Client: The target is a bacterial response regulatory domain-containing protein: MDTCSMPNPILVNDDEPAILKLMARILSKNGHAVDTASNGEEGIKKIEANDYSLILTDIKMPGISGHQVFEHLRNKAKKATPVIGMSGTPWLLDQNNFDAVLQKPSSLKEMLHLIRQFTEK

The starting nanobody, numbered sequentially, is: QVQLVESGGGLVQAGGTLKLSCAASGSDFSRLKLAWYRQAPGKQRELVASISFVGWIQYADSVKGRFTISKDNAENTLYLRMNSLKPEDTAVYYCKANSGGGKEYSEYWGQGTQVTVSS

Predicted structure:
């Protein structure tokens, strides 16, 4: 029973529905259980209700940003879940506390490699 | 429970070099996210450099090219090599560790080590 021995799912938090669907498909085909959130408010609610092995969050989202999702995870939910920030312009980021930053777009190989580093023991 | 002890601070002339060390104990060091912060008198504590447990490194713009963060998992020690020091680098430098890898989030801080750069 794969689900009985599998790590907790990966949460993908991005306000673009096409990106959520694409990433959920790619990660699922590569052996990951995936949950999605379409905005920062939904991301926060899911973080509070569930345990995840990794969070990928878009940094720039209308309303609650990926930075604010991260701050909530650490300071309110008190969870150490690793967080990868996703940005189309990572070179424009000021100081951040994400565990890594993934450029959008990135190669599938590059993305899966990074994710594996955070989800493997 | 993680305990952090910084060392290597001191007085140095502008242009000089120092190497800070942070000895960690009480947890699996290889699973920690580690960072150096600094606080100058009258200023907010600011990030200098961080290294995630997978080795992803970030630097503050003010220190890029001059400072190098590194760690030694065998010695449970975090390092900061500071080259080309400037008077504005004068501060108390703190080691920070965060638990990582999906467990409950905890932050740990060292007591700090003073770095003073004279003009």
């Amino acid at each position: 029973m794969d689900t009985c021995s599998m790590p907790n799912p990966i949460l993908v938090n991005d306000d673009e529905p096409a990106i959520l669907k694409l990433m959920a498909r790619i990660l699922s085909k590569n052996g990951h259980a995936v949950d999605t959130a379409s905005n920062g408010e939904e991301g926060i609610k899911k973080i509070e209700a569930n345990d995840y092995s990794l969070i990928l969050t878009d940094i720039k989202m209308p309303g609650i940003s990926g930075h604010q999702v991260f701050e909530h995870l650490r300071n309110k939910a008190k969870k150490a879940t690793p967080v990868i920030g996703m940005s189309g312009t990572p070179w424009l980021l000021d100081q951040n506390n994400f565990d890594a930053v993934l450029q959008k777009p990135s190669s599938l190989k590059e993305m899966l490699h990074l994710i594996r580093q955070f989800t493997e023991k | 429970q993680v305990q952090l002890v910084e060392s290597g601070g001191g007085l140095v002339q502008a242009g000089g070099t120092l190497k800070l060390s942070c000895a960690a104990s009480g947890s699996d060091f290889s699973r920690l996210k580690l960072a150096w912060y600094r606080q100058a008198p009258g200023k907010q504590r600011e990030l200098v450099a961080s290294i995630s447990f997978v080795g992803w490194i970030q630097y503050a713009d003010s220190v890029k090219g001059r400072f190098t963060i590194s760690k030694d998992n065998a010695e449970n020690t975090l390092y900061l090599r500071m080259n080309s020091l400037k008077p504005e680098d004068t501060a108390v430098y703190y080691c920070k560790a965060n638990s990582g890898g999906g467990k409950e989030y905890s932050e740990y801080w060292g007591q700090g080590t003073q770095v003073t750069v004279s003009s």

Consultant: Every structure here is modeled, so every binding effect is a prediction rather than a measurement.

Client: Is complex formation favoured or disfavoured by V54Y/Y105M?

Consultant: Disfavoured, by prediction. The binder gains an aromatic ring in CDR2 and loses one in CDR3. Neither version settles reliably on the target, so contacts cannot explain the decline.

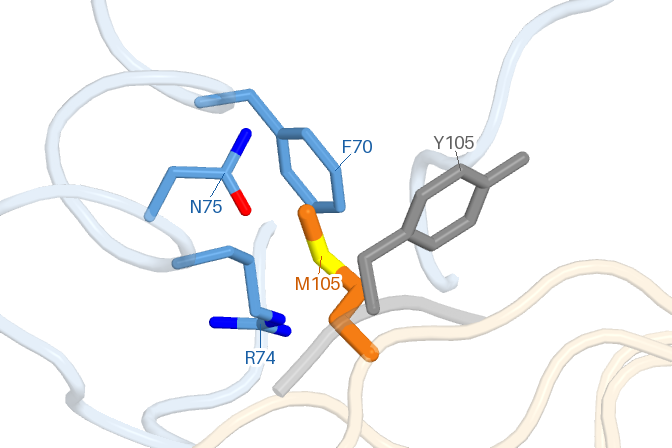
Y105M near target F70, R74 and N75, old binder overlaid on the new pose, with the old side chain gray, the new orange and target residues blue. These views use one predicted model apiece and draw its polar contacts as dashes; a bond that most other predictions lack is treated as absent in the text.

Client: Give me a call on G100S/Y105H: keep, cut, or indifferent?

Consultant: Cut; predicted binding worsens. These CDR3 substitutions replace a flexible glycine with serine and tyrosine with a smaller polar ring. The binding mode remains uncertain.

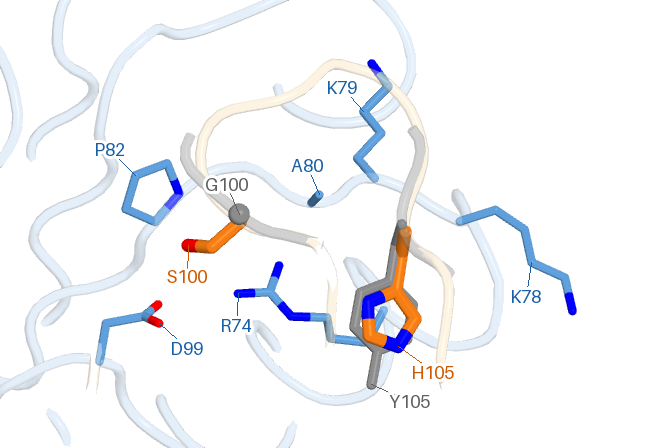
G100S/Y105H with target R74, K78, K79, A80, P82 and D99.

Client: What does Y105R do to affinity?

Consultant: Reduces it, in the model. With no dependable pose to inspect, I can only infer that this CDR3 position prefers tyrosine's ring to a flexible, positive side chain.

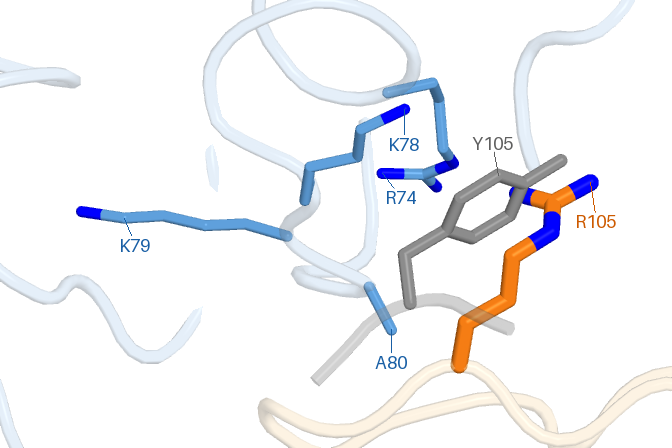
Y105R with target R74, K78, K79 and A80.

Client: Is binding enhanced by W56Y/S99T?

Consultant: Yes, predicted binding is enhanced, and a well-defined pose emerges. In CDR2, Y56 rests against target A100 and hydrogen-bonds to the backbone of target V101, while T99 in CDR3 only grazes target A80. Tyrosine's ring and hydroxyl plausibly suit this strand, though the substitutions share the credit here. Both enter the parent sequence.

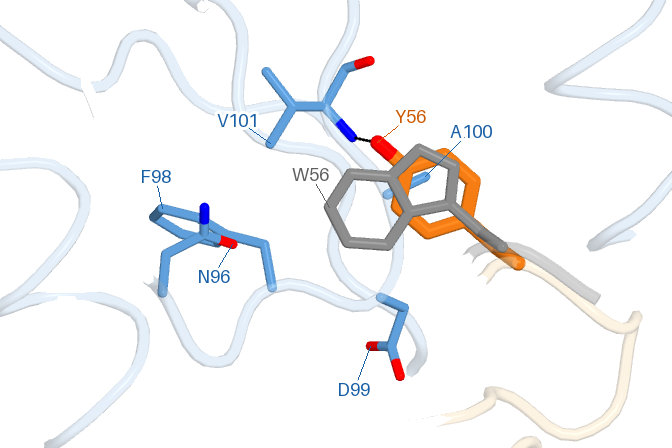
W56Y with target N96, F98, D99, A100 and V101.

Client: True or false: Y105I makes it a weaker binder.

Consultant: True, it is predicted to become much weaker. The binder's Y105 lies against target R74, K78, K79 and A80, with a backbone-to-backbone hydrogen bond to K78. With isoleucine, the pose becomes uncertain. A broad ring probably covers the carbon stems of arginine and lysine better than a short, branched chain.

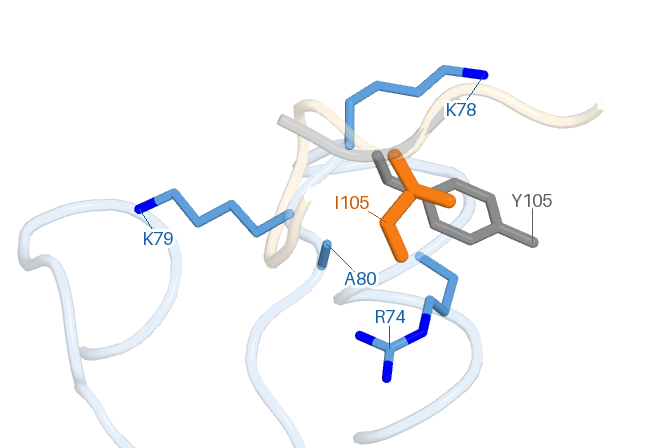
Y105I overlaid on the earlier pose, with target R74, K78, K79 and A80.

Client: Is the interaction likely to be reinforced by S52T/E104P?

Consultant: No, likely undermined severely, with no reliable pose left. In the parent sequence, S52 in CDR2 only brushes target D99 and F118, and E104 in CDR3 brushes target K78 and A80. Such light contacts explain little, though proline could distort the loop beside the binder's Y105.

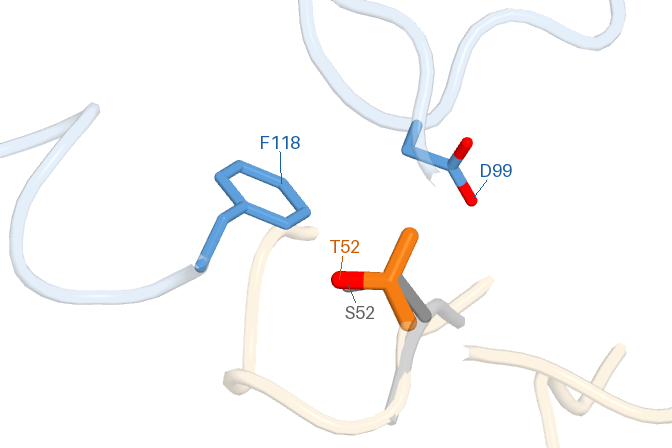
S52T with target D99 and F118.

Client: Is complex formation favoured or disfavoured by Q58L/G100L?

Consultant: Disfavoured in the prediction, and the placement becomes unclear. Q58 in CDR2 hydrogen-bonds to target N96 and the backbone of target F98, while the binder's G100 hardly reaches target A80. Leucine's side chain cannot make those bonds, a possible cost that I cannot separate from the CDR3 substitution.

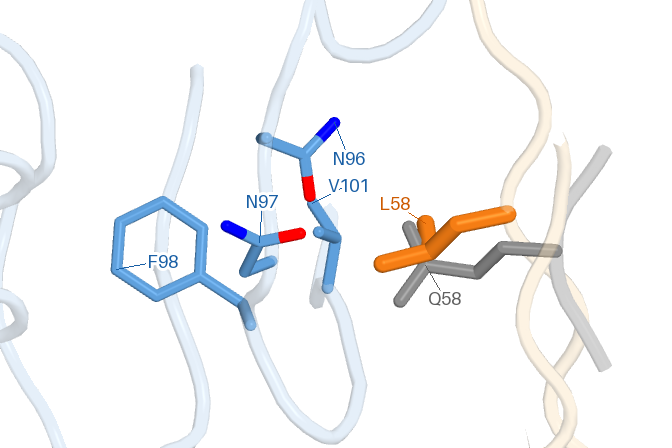
Q58L with target N96, N97, F98 and V101.

Client: Keep, cut, or indifferent on G100I/S106E?

Consultant: Keep both in the parent sequence; predicted binding improves. In CDR3, I100 supplies a hydrophobic side chain against target P82, where glycine had none. E106, like the serine before it, makes no stable contact, though an indirect contribution is possible.

The pose also moves. The binder's S52 settles against target D99, Y56 gains a hydrogen bond to target N96, and Q58 trades the backbone of target F98 for that of N96. Framework D61 loses both a backbone hydrogen bond and a like-charge encounter with target D94.

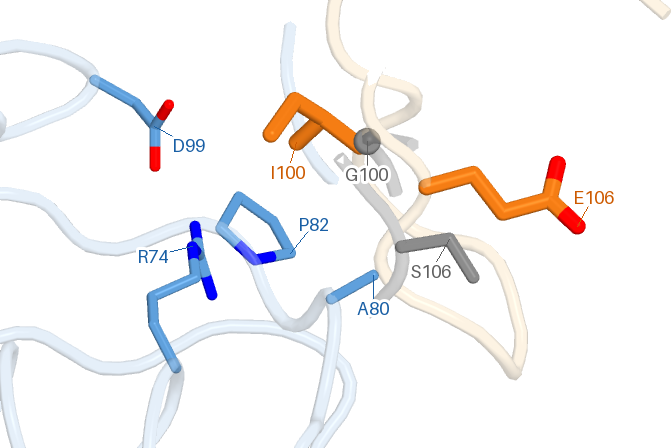
G100I/S106E with target R74, A80, P82 and D99.

Client: What does F53G/G101K do to affinity?

Consultant: Sharply reduces predicted affinity, leaving no trustworthy pose. F53 in CDR2 leans on target F118, and G101 in CDR3 makes a backbone-to-backbone hydrogen bond with target A80. Glycine may loosen CDR2, or lysine may disturb the CDR3 backbone; this design cannot distinguish them.

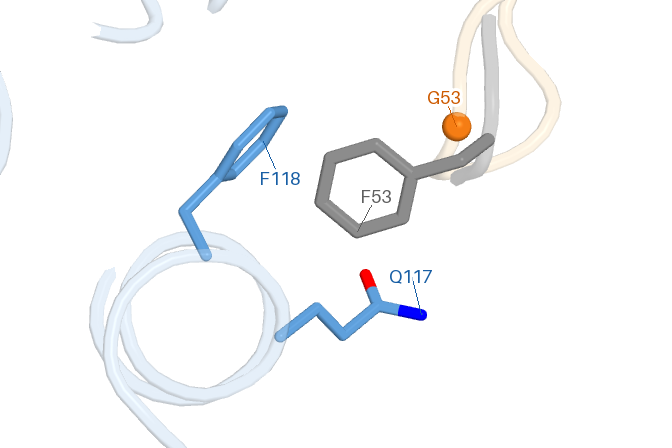
F53G overlaid on the earlier pose, with target Q117 and F118.

Client: Is binding enhanced by Y56W?

Consultant: No, diminished in the model. The binder's Y56 hydrogen-bonds to target N96 and fits against F98, D99, A100 and V101. Tryptophan retains only the A100 and V101 contacts, although the binder's Q58 gains packing with target N96. This isolated reversal suggests that the smaller, hydroxyl-bearing ring fits better.

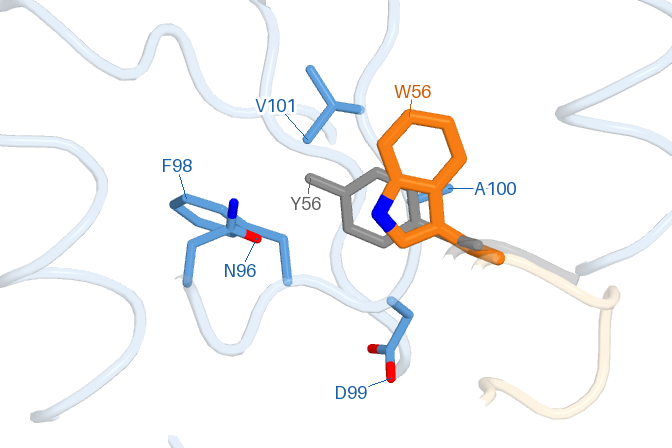
Y56W with target N96, F98, D99, A100 and V101.

Client: True or false: I100D weakens binding.

Consultant: True, greatly, by prediction, and the pose is no longer dependable. The binder's I100 covers target P82. Aspartate probably suits that nonpolar ring poorly, and it may also be repelled by target D99.

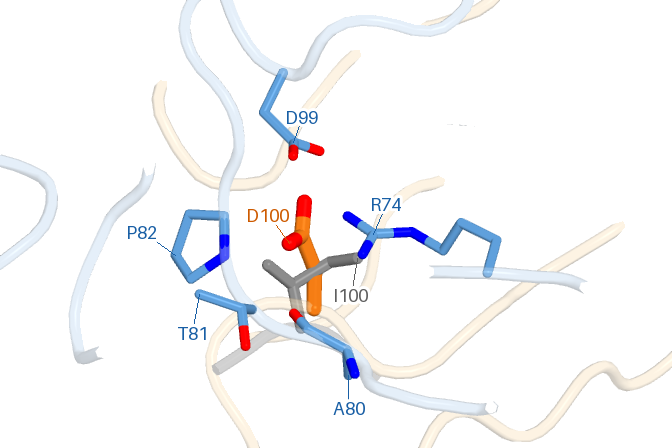
I100D with target R74, A80, T81, P82 and D99.

Client: Is the interaction likely to be reinforced by Q58L/I100L?

Consultant: No, likely undermined badly, with no clear binding mode. The binder gives up Q58, which hydrogen-bonds to target N96 and its backbone, and reshapes the side chain touching target P82. Lost polarity, altered branching or both could be responsible.

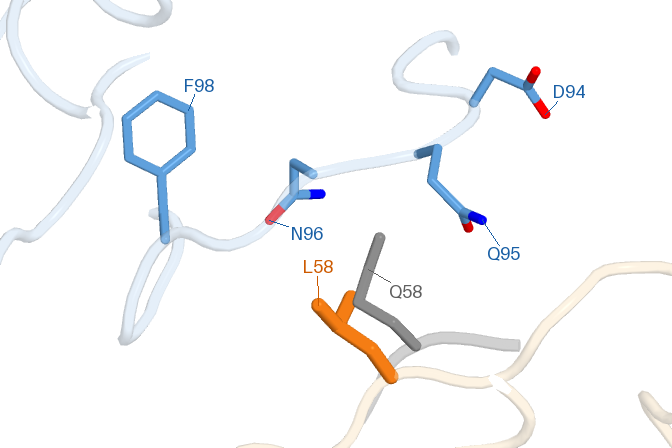
Q58L with target D94, Q95, N96 and F98.

Client: Is complex formation favoured or disfavoured by F53D?

Consultant: Strongly favoured, the model predicts, so D53 joins the parent sequence. Phenylalanine's contact with target F118 gives way to a salt bridge with target K121. This position apparently gains more from charge pairing than from aromatic packing.

The binder shifts too. K33 in CDR1 gains a hydrogen bond to the backbone of target F98, framework Y37 gains one to target N97, and framework L47 swaps packing against target Q95 for a backbone hydrogen bond. The binder's S52 loses its packing and hydrogen bond with target D99.

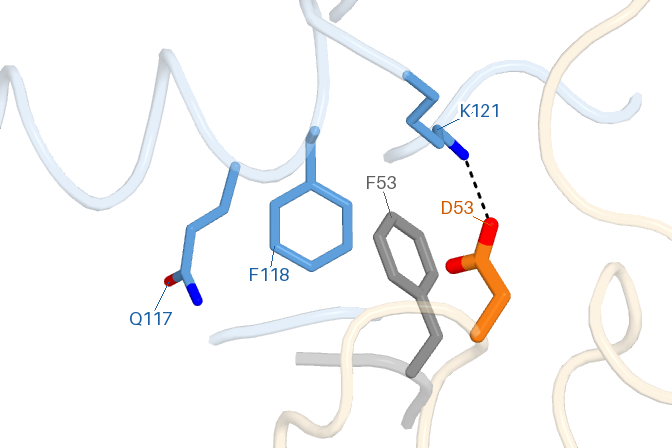
F53D with target Q117, F118 and K121.

Client: Your call on Q58I/I100Y: keep, cut, or indifferent?

Consultant: Cut; predicted binding worsens greatly. The binder's Y100 touches target P82, D99 and F118, just as I100 does in the parent sequence. I58 replaces a hydrogen bond to the backbone of target F98 with packing against target N96 and A100. Target F118 also gains contact with the binder's Y56 and loses S52. I suspect the missing hydrogen bond, but tyrosine's bulk could matter too.

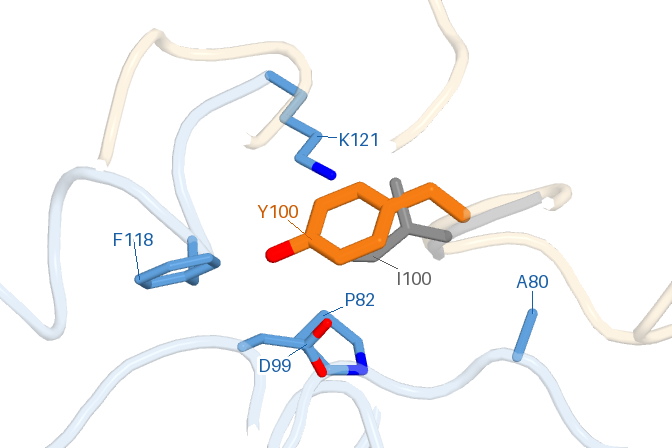
I100Y with target A80, P82, D99, F118 and K121.

Client: What does Y105I do to affinity in this parent sequence?

Consultant: Reduces it steeply, by prediction, and the pose turns uncertain. The binder's Y105 still spans target R74, K78, K79 and A80 and bonds to the K78 backbone. Hydrophobicity alone seems insufficient here.

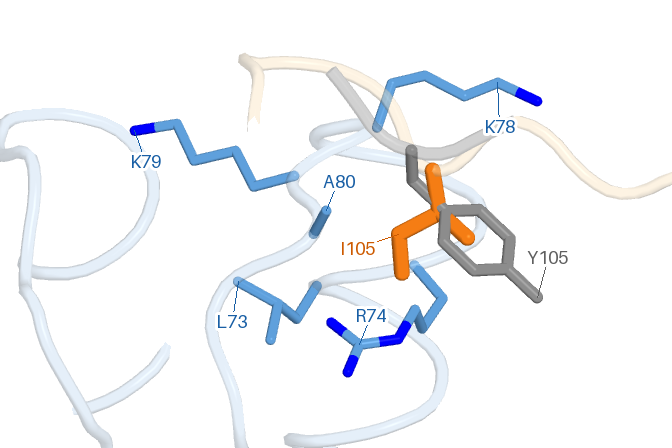
Y105I overlaid on the earlier pose, with target L73, R74, K78, K79 and A80.

Client: Is binding enhanced by K33G?

Consultant: No, predicted binding is greatly diminished. The binder's K33 forms a salt bridge with target D99 and hydrogen-bonds to the backbones of target N97 and F98; glycine holds no lasting contact. In CDR3, I100 also loses target D99 and F118, and K103 loses its backbone bond to target A80. New contacts from the binder's L47 and Q58 to target Q95 and N96, respectively, do not compensate. The lysine seems to anchor the wider interface.

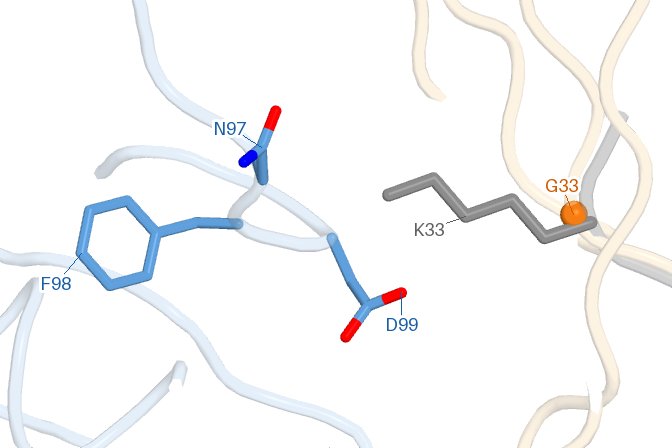
K33G with target N97, F98 and D99.

Client: True or false: K103V/Y105F weakens binding.

Consultant: True, it is expected to be far weaker, without a reliable pose. The binder's K103 and Y105 make backbone-to-backbone hydrogen bonds with target A80 and K78, respectively. Branched valine might reshape CDR3, or tyrosine's hydroxyl might matter even when the ring is kept.

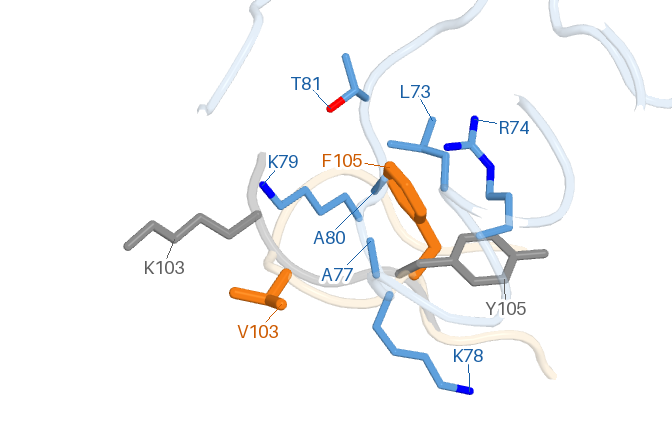
K103V/Y105F overlaid on the earlier pose, with target L73, R74, A77, K78, K79, A80 and T81.

Client: Is the interaction likely to be reinforced by I100L/G101S?

Consultant: No, likely undermined heavily, with the placement again unresolved. The binder's I100 fits against target P82, D99 and F118, while G101 bonds to the backbone of target A80. This stretch may need isoleucine's shape, glycine's conformational freedom, or both.

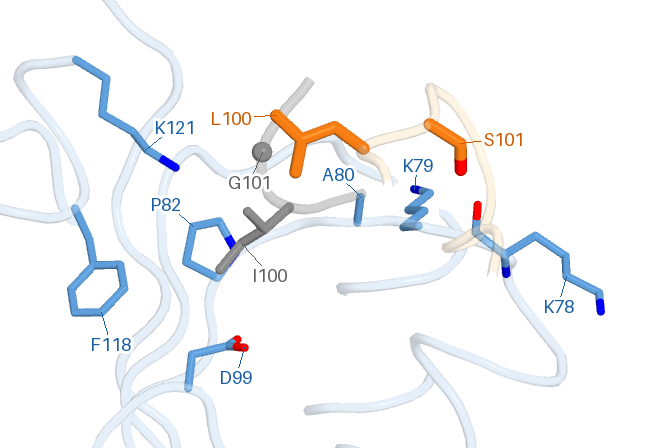
I100L/G101S overlaid on the earlier pose, with target K78, K79, A80, P82, D99, F118 and K121.

Client: Which design is best overall?

Consultant: The one carrying F53D/W56Y/S99T/G100I/S106E, predicted to bind far better than the start, with a well-defined interface: QVQLVESGGGLVQAGGTLKLSCAASGSDFSRLKLAWYRQAPGKQRELVASISDVGYIQYADSVKGRFTISKDNAENTLYLRMNSLKPEDTAVYYCKANTIGGKEYEEYWGQGTQVTVSS

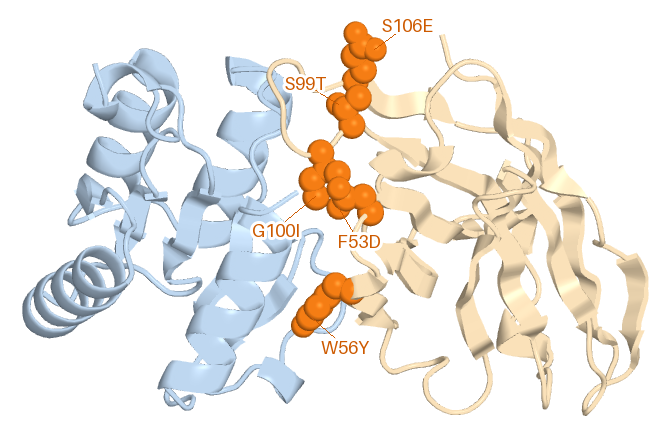
The final complex, target pale blue and binder pale orange, with side chains that differ from the start as orange spheres.

Client: What does this target want from a binder?

Consultant: The predictions favour two charge pairs: binder K33 with target D99, and binder D53 with target K121. They also favour tyrosine at binder position 56 against the target's A100 and V101 strand, isoleucine at 100 against target P82, D99 and F118, and tyrosine at 105 against target R74 and the K78 to A80 loop.

With less certainty, since these change only alongside other substitutions, they favour keeping the binder's Q58 for hydrogen bonding, and G101 and K103 for backbone pairing with target A80. They argue against removing the lysine at 33, placing tryptophan at 56 or aspartate at 100, replacing Y105, and probably making position 58 hydrophobic.